# Reading the interface between a helical minibinder and a UPF0102 protein

The surface covered by the binder consisted of a strand near the target's C-terminus, the tail following it, and neighbouring loops, with hydrophobic side chains in the middle and charged ones around the edges. The target was UPF0102 protein ENN72_02145 from a Bacillota bacterium, or possibly one domain of it.

Target sequence: MSSNREIGAHAENKAAEYLKQKGYHILEQNFRTPLGEIDIIAKNKRDIVFCEVKYRKGVKAPSLEMINKDKQKKIIKAAYAYIKKNEHKWKKPYDFRFDALGLSDREVIHIEGAFYEC

Starting minibinder, 64 residues: MEFTEEEKESRKEVYIEALEQMASNAEKLAEKAVKSKDEEYRKNAAKYIRKSIGPMIEILEKIQ

The predicted pose of the binder on its target:
């Protein structure tokens, strides 16, 4: 049986594979800063997408409580750090989007634009 | 096997929660933008609201 750490890593890898299958290019996983962290950073043609991944064991989909304001602020701060660190590598300007991915044993629910920078 | 009724209800609840949060976020952003004298803030608010419509429509389509 997998440990809780291995289960969490498994869920994030499944989320990354889901995004690849939808045509995203994965830029980074587990991007950490002192101010916050981002589970998956990906891009498509127009957007750099900062994804929060939640896993719920069983068949029920995870709640979206991950969208609360305190969590959003930490993700936004980490996103700014990522952008500042990496924007020189981008050939064109990107828009930015914040997504939530809820995983159960049966499915991935992907909420595009689950929250915004304000 | 197909999704059970419990699984279908759970998915529906998550989609409804997402729609409510996204609508609330758009409403709050619009209220701030109307009161703001910062033209750049209003332009960014409009951009975000425009980009949120497609995802909200997709969620509505996925509920059924």
């Amino acid at each position: 049986m997998s440990s809780n750490r291995e289960i969490g890593a498994h869920a994030e890898n499944k989320a990354a594979e889901y995004l690849k299958q939808k045509g995203y290019h994965i830029l980074e996983q587990n991007f950490r800063t002192p101010l916050g962290e981002i589970d998956i950073i990906a891009k498509n043609k127009r957007d750099i997408v900062f994804c929060e991944v939640k896993y719920r064991k069983g068949v029920k989909a995870p709640s979206l409580e991950m969208i609360n304001k305190d969590k959003q602020k930490k993700i936004i701060k980490a996103a700014y750090a990522y952008i500042k660190k990496n924007e020189h590598k981008w050939k064109k300007p990107y828009d930015f989007r914040f997504d939530a991915l809820g995983l159960s044993d049966r499915e991935v629910i992907h909420i595009e634009g689950a929250f915004y920078e304000c | 096997m197909e999704f059970t009724e419990e699984e279908k209800e759970s998915r529906k609840e998550v989609y409804i929660e997402a729609l409510e949060q996204m609508a609330s976020n758009a409403e709050k952003l619009a209220e701030k933008a109307v009161k703001s004298k910062d033209e750049e803030y209003r332009k960014n608010a409009a951009k975000y609201i425009r980009k949120s419509i497609g995802p909200m429509i997709e969620i509505l389509e996925k509920i059924q």

All the structures and binding outcomes described here came from computation, and none was measured.

At the start, the binder's first helix ran from the target's K60 and R106, across its L64, I109 and I111, to its Y116. The second helix lay against the target's D47, D95, E112 and Y116. Each round made one or more replacements in the best design so far and was compared with it.

## The second helix and the acidic edge

Round 1 combined K47→H, Y48→I and K51→R, and the design ranked higher. The binder's H47 formed a hydrogen bond to the target's D95 where lysine had made a salt bridge, and I48 packed on the target's Y116 as tyrosine had. R51 kept the salt bridges to the target's D47 and D95 and added packing on its R46, despite the like charges of R46 and R97. This round could not apportion the credit, and all three replacements were carried forward.

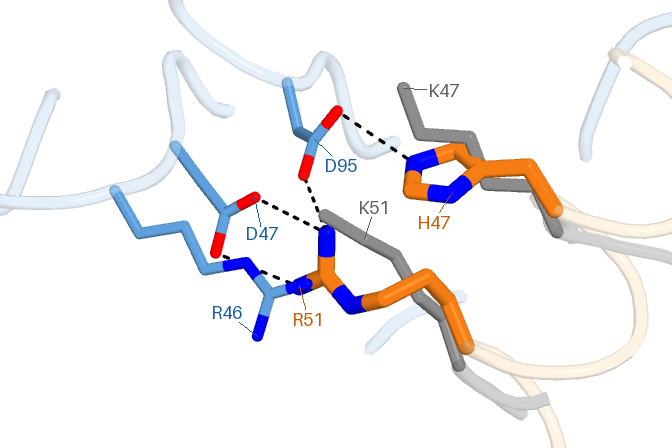
The binder's K51→R and K47→H beside the target's R46, D47 and D95, with old side chains in gray, new ones in orange and target residues in blue. Throughout, dashed lines are the polar contacts of just the one model drawn; the text goes by what most predictions agree on, which may be fewer bonds.

In round 2, P55→D brought a predicted gain and was kept. Aspartate packed on the target's E112 as proline had, and even placed a like charge next to it, so these contacts did not explain the result. Removing a proline, which lacks the backbone NH that a helix needs, may have steadied the second helix.

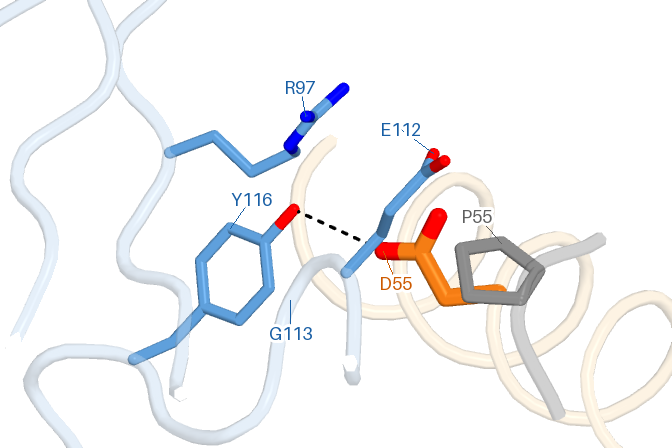
P55→D in the binder, with the target's R97, E112, G113 and Y116.

## The first helix along the strand and tail

With N25→Q in round 3, the design ranked far lower. Asparagine had hydrogen-bonded to the target's K69 and packed on its C118. Glutamine bonded instead to the target's Q72 and Y116 backbone, and packed on F115, Y116 and C118. Richer contacts thus accompanied a worse outcome, perhaps because the longer side chain disturbed the seating of the helix.

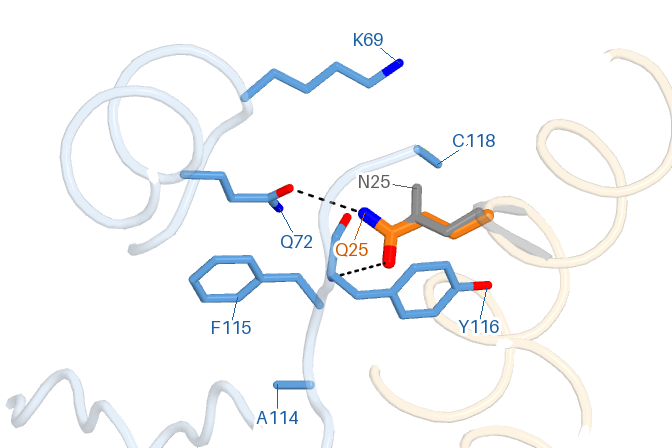
The binder's N25→Q among the target's K69, Q72, A114, F115, Y116 and C118.

Round 4 tried A18→P, a large predicted loss. Alanine had rested on the target's I111, whereas the proline variant could not be placed on the target reliably. A proline in mid-helix probably distorted the segment lying over the hydrophobic strand.

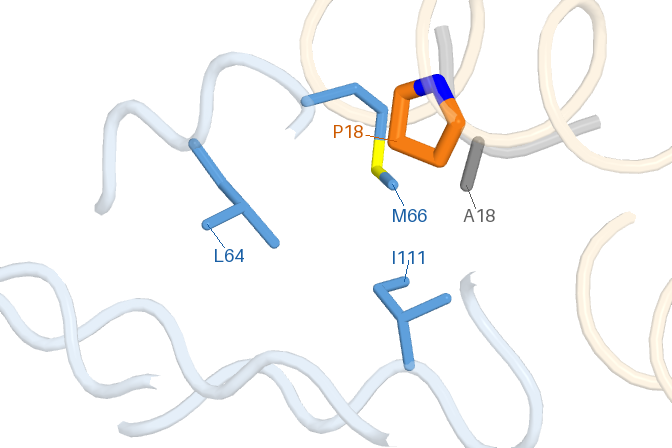
A18→P in the binder, near the target's L64, M66 and I111.

## The charged borders

Round 5 made the reversion R51→K, and the result was expected to be a much weaker binder. Arginine had bridged to the target's D47 and D95 and packed on its R46, but lysine only grazed the two aspartates. The binder's E6 also stopped packing on the target's K60. Since the charge was unchanged, arginine's reach and broad guanidinium group appeared to matter in this setting.

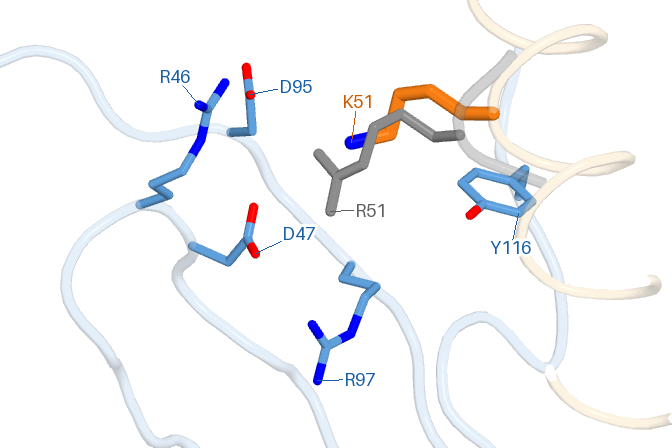
The binder's R51→K, with the target's R46, D47, D95, R97 and Y116.

E39→P, N44→K and I57→A, made together in round 6, left the ranking about the same and were not kept. None of the original residues had held a lasting contact with the target, and among the new ones only K44 brushed the target's E117. Even a proline was tolerated in this combination, plausibly because it lay off the interface.

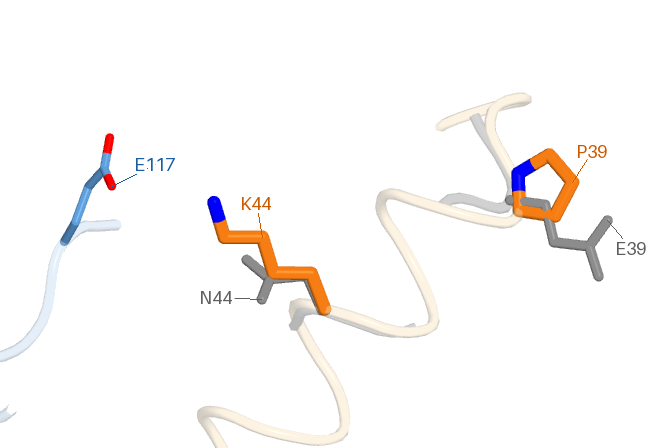
N44→K and E39→P in the binder, with the target's E117.

Round 7, K62→D, ranked lower. The binder's lysine had donated a hydrogen bond to the backbone of the target's H110, something a short carboxylate could not do, and aspartate found no regular partner. Farther away, the binder's E6 lost its packing and salt bridge with the target's K60. The lysine may have helped hold this end of the binder in place.

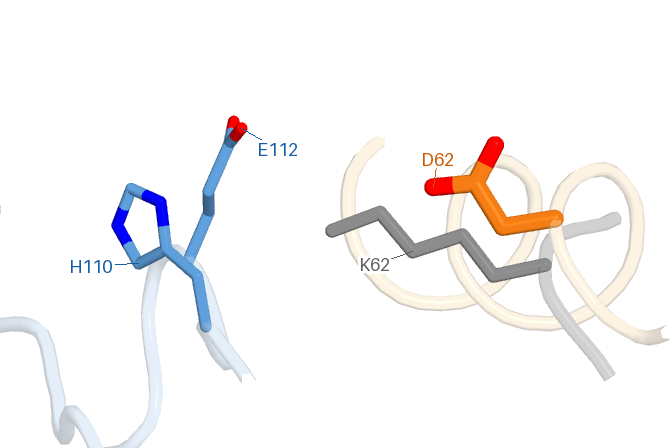
The binder's K62→D near the target's H110 and E112.

## Contacts along both helices

Round 8 introduced Q21→L, M22→P and R51→V, for a large predicted loss. No dependable binding pose emerged. Previously, Q21 had hydrogen-bonded to the target's Q72 and A114 backbone, M22 had packed on A114, and R51 had paired with the target's aspartates. A helical proline and the removal of arginine were both plausible causes, so leucine at 21 could not be judged separately.

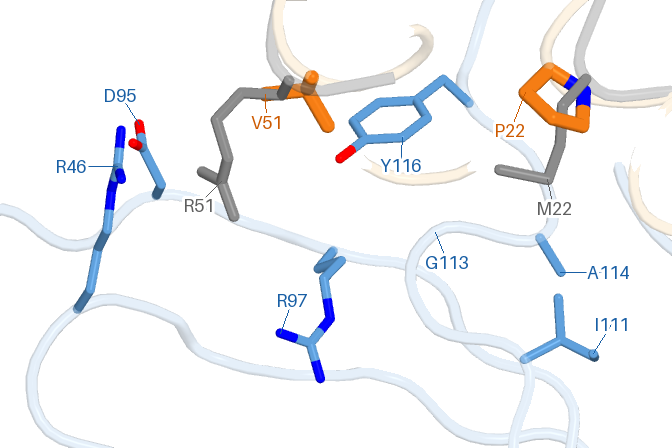
R51→V and M22→P, with the variant laid onto the earlier design's pose, beside the target's R46, D95, R97, I111, G113, A114 and Y116.

The design from round 9, carrying E17→D, L29→Q and K32→Q, was expected to be a weaker binder. E17 had hydrogen-bonded to the target's S63 and L64 backbone, while the shorter aspartate hardly reached that loop. L29 and K32 had packed on the target's C118, with K32 also bonding to its backbone, and both glutamines made only glancing contact. The binder's R11 also came off the target's I109. Any of these changes could have contributed.

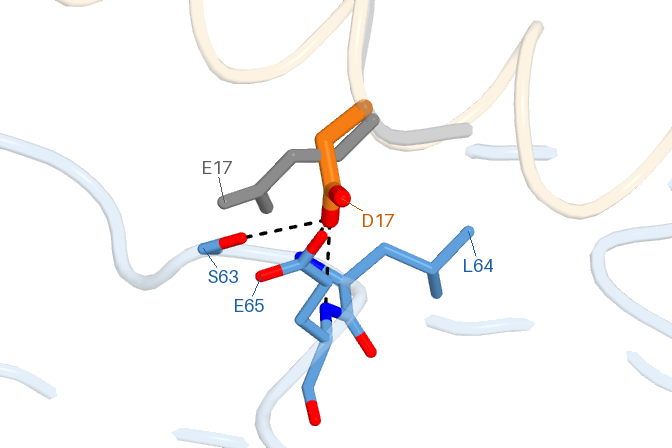
The binder's E17→D beside the target's S63, L64 and E65.

In round 10, H47→D ranked lower. Histidine's hydrogen bond to the target's D95 disappeared, and the new aspartate made no sustained contact. The binder's R51 lost its own salt bridge to D95 as well, although E17 gained a hydrogen bond to the backbone of the target's E65. A carboxylate seemed a poor substitute for a donor facing an acidic residue.

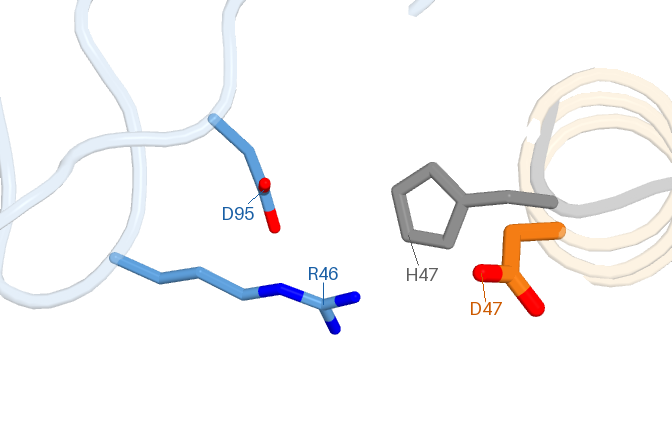
H47→D in the binder, with the target's R46 and D95.

A predicted loss followed Q21→T in round 11. Glutamine had reached the target's Q72 and A114 backbone with hydrogen bonds, while threonine merely skimmed A114. Threonine was probably too short to span the gap, and its branching also suits a helix less well.

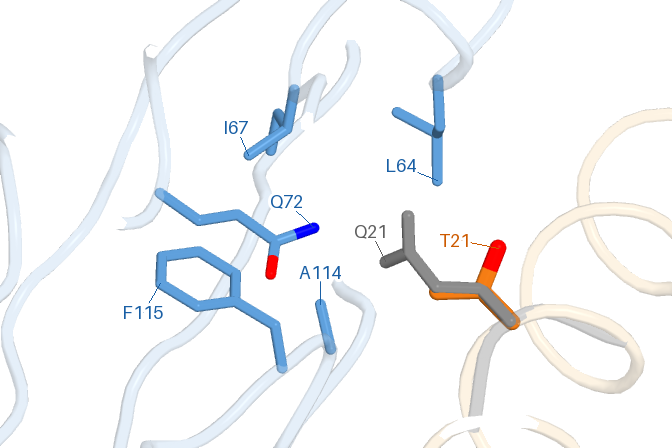
The binder's Q21→T among the target's L64, I67, Q72, A114 and F115.

Round 12 tested N25→D, and the design ranked far lower. Asparagine's contacts with the target's K69 and C118 gave way to a complex with no reliable pose. Aspartate might have seemed a natural partner for K69, but it lacks the amide's donor group and would be costly to bury. Together with round 3, this suggested a need for both asparagine's length and its neutral amide.

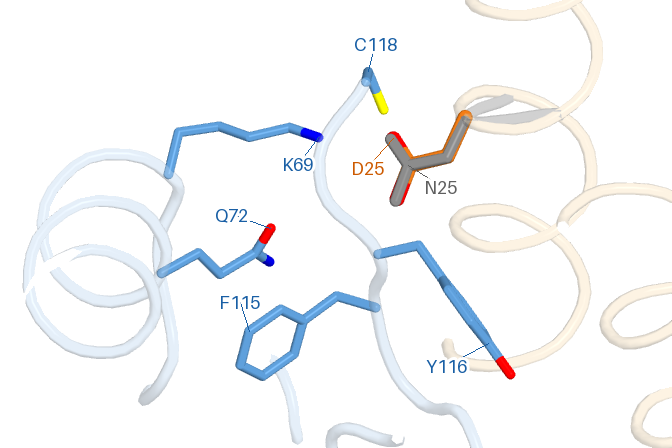
N25→D, with the variant laid onto the earlier design's pose, near the target's K69, Q72, F115, Y116 and C118.

Round 13 grouped E6→D, E17→R and D55→E, and produced a large predicted loss. The shortened residue 6 no longer packed on or bridged to the target's K60. R17 gave up the hydrogen bonds to the target's S63 and L64 and scarcely met its M66, while E55 still packed on the target's E112. The lost contacts pointed toward the first helix, but no replacement was isolated.

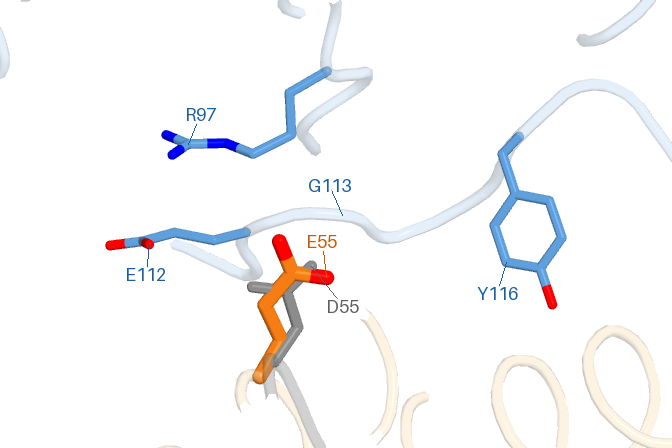
The binder's D55→E, with the target's R97, E112, G113 and Y116.

After H47→I in round 14, the design was expected to be a much weaker binder. Isoleucine could not hydrogen-bond to the target's D95 and settled on nothing else. Both replacements of this histidine had removed a donor, which suggested that the bond mattered. The contacts did not show why isoleucine fared worse than aspartate.

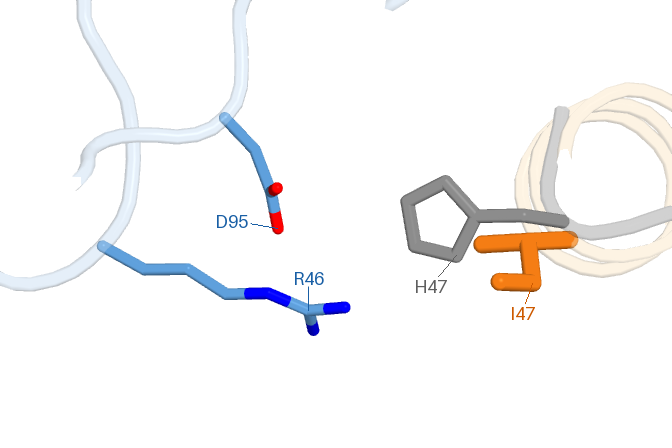
H47→I in the binder, beside the target's R46 and D95.

## The tail and the binder's outer face

Round 15 made L29→I, which ranked higher and was carried forward. Leucine had packed on the target's C118, and isoleucine engaged both C118 and Y116. The binder's Y41 joined in on C118, while N25 shifted from the target's K69 and C118 to F115 and the Y116 backbone. The binder's E17 lost its bond to the target's L64 backbone. A closer fit to the tail apparently outweighed the losses, and N25's bond to K69 seemed dispensable.

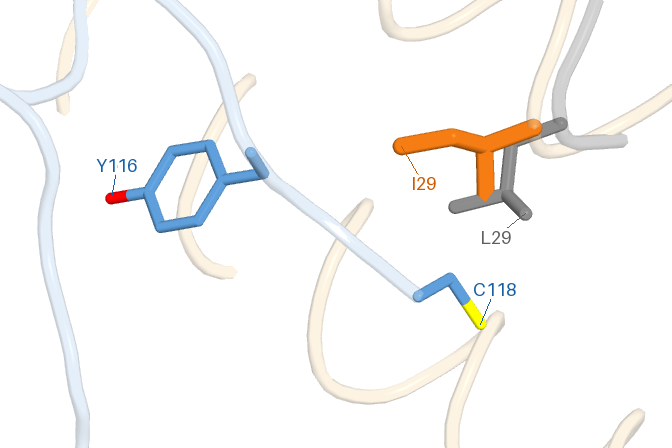
The binder's L29→I with the target's Y116 and C118.

I57→E in round 16 made no appreciable difference to the ranking and was not adopted. Neither side chain held on to the target, although the binder's E17 picked up packing on the target's L64. As in round 6, position 57 appeared to have little say in predicted binding.

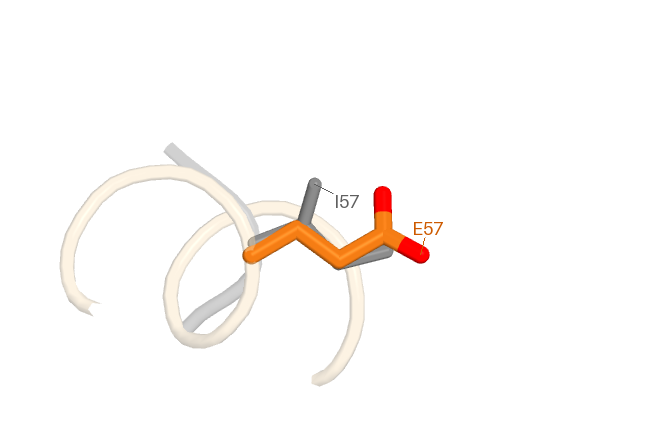
I57→E in the binder, with no target residue close enough to be drawn.

In round 17, Q21→M gave a predicted gain and was retained. By then glutamine had only faint contact with the target's L64 and I67, whereas methionine packed on I67 and A114. The binder's E17 regained its bond to the target's L64 backbone, and K28 was no longer close to the like-charged target K69, though R11 lost packing on the target's E107. A long, flexible, nonpolar side chain probably filled a space that threonine had been too short to reach.

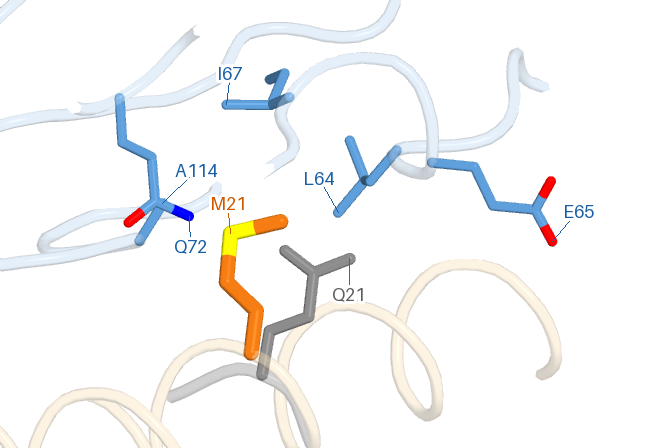
The binder's Q21→M among the target's L64, E65, I67, Q72 and A114.

## The assembled interface

The best design overall carried Q21→M, N25 unchanged, L29→I, K47→H, Y48→I, K51→R and P55→D. It ranked far higher than the start, and its interface was predicted with confidence. In this model, the binder's D55 also hydrogen-bonded to the target's Y116.

Final sequence: MEFTEEEKESRKEVYIEALEMMASNAEKIAEKAVKSKDEEYRKNAAHIIRRSIGDMIEILEKIQ

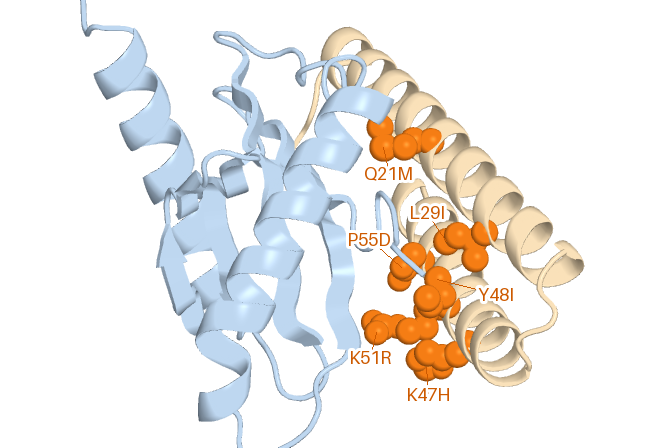
The final complex, with the target in pale blue, the binder in pale orange and side chains that differ from the start as orange spheres.

The predictions favored a nonpolar centre with precisely sized polar groups around it. The binder's V14, Y15, A18 and I59 covered the target's L64, I109 and I111, though of these only A18 was varied. Binder position 21 did best with methionine reaching the target's I67 and A114, position 25 with asparagine against the tail, and position 29 with isoleucine on Y116 and C118.

At the edges, the predictions favored histidine at binder position 47 for the target's D95, arginine at 51 for its D47 and D95, aspartate over proline at 55, and lysine at 62 for its H110 backbone. Glutamates at binder positions 6 and 17 were worth keeping, on the weaker evidence of combined replacements, while position 57 was permissive. They disfavored prolines within the contacting stretches of helix, side chains too short to reach their partners, loss of the donors facing the target's aspartates, and extra length or negative charge at binder position 25.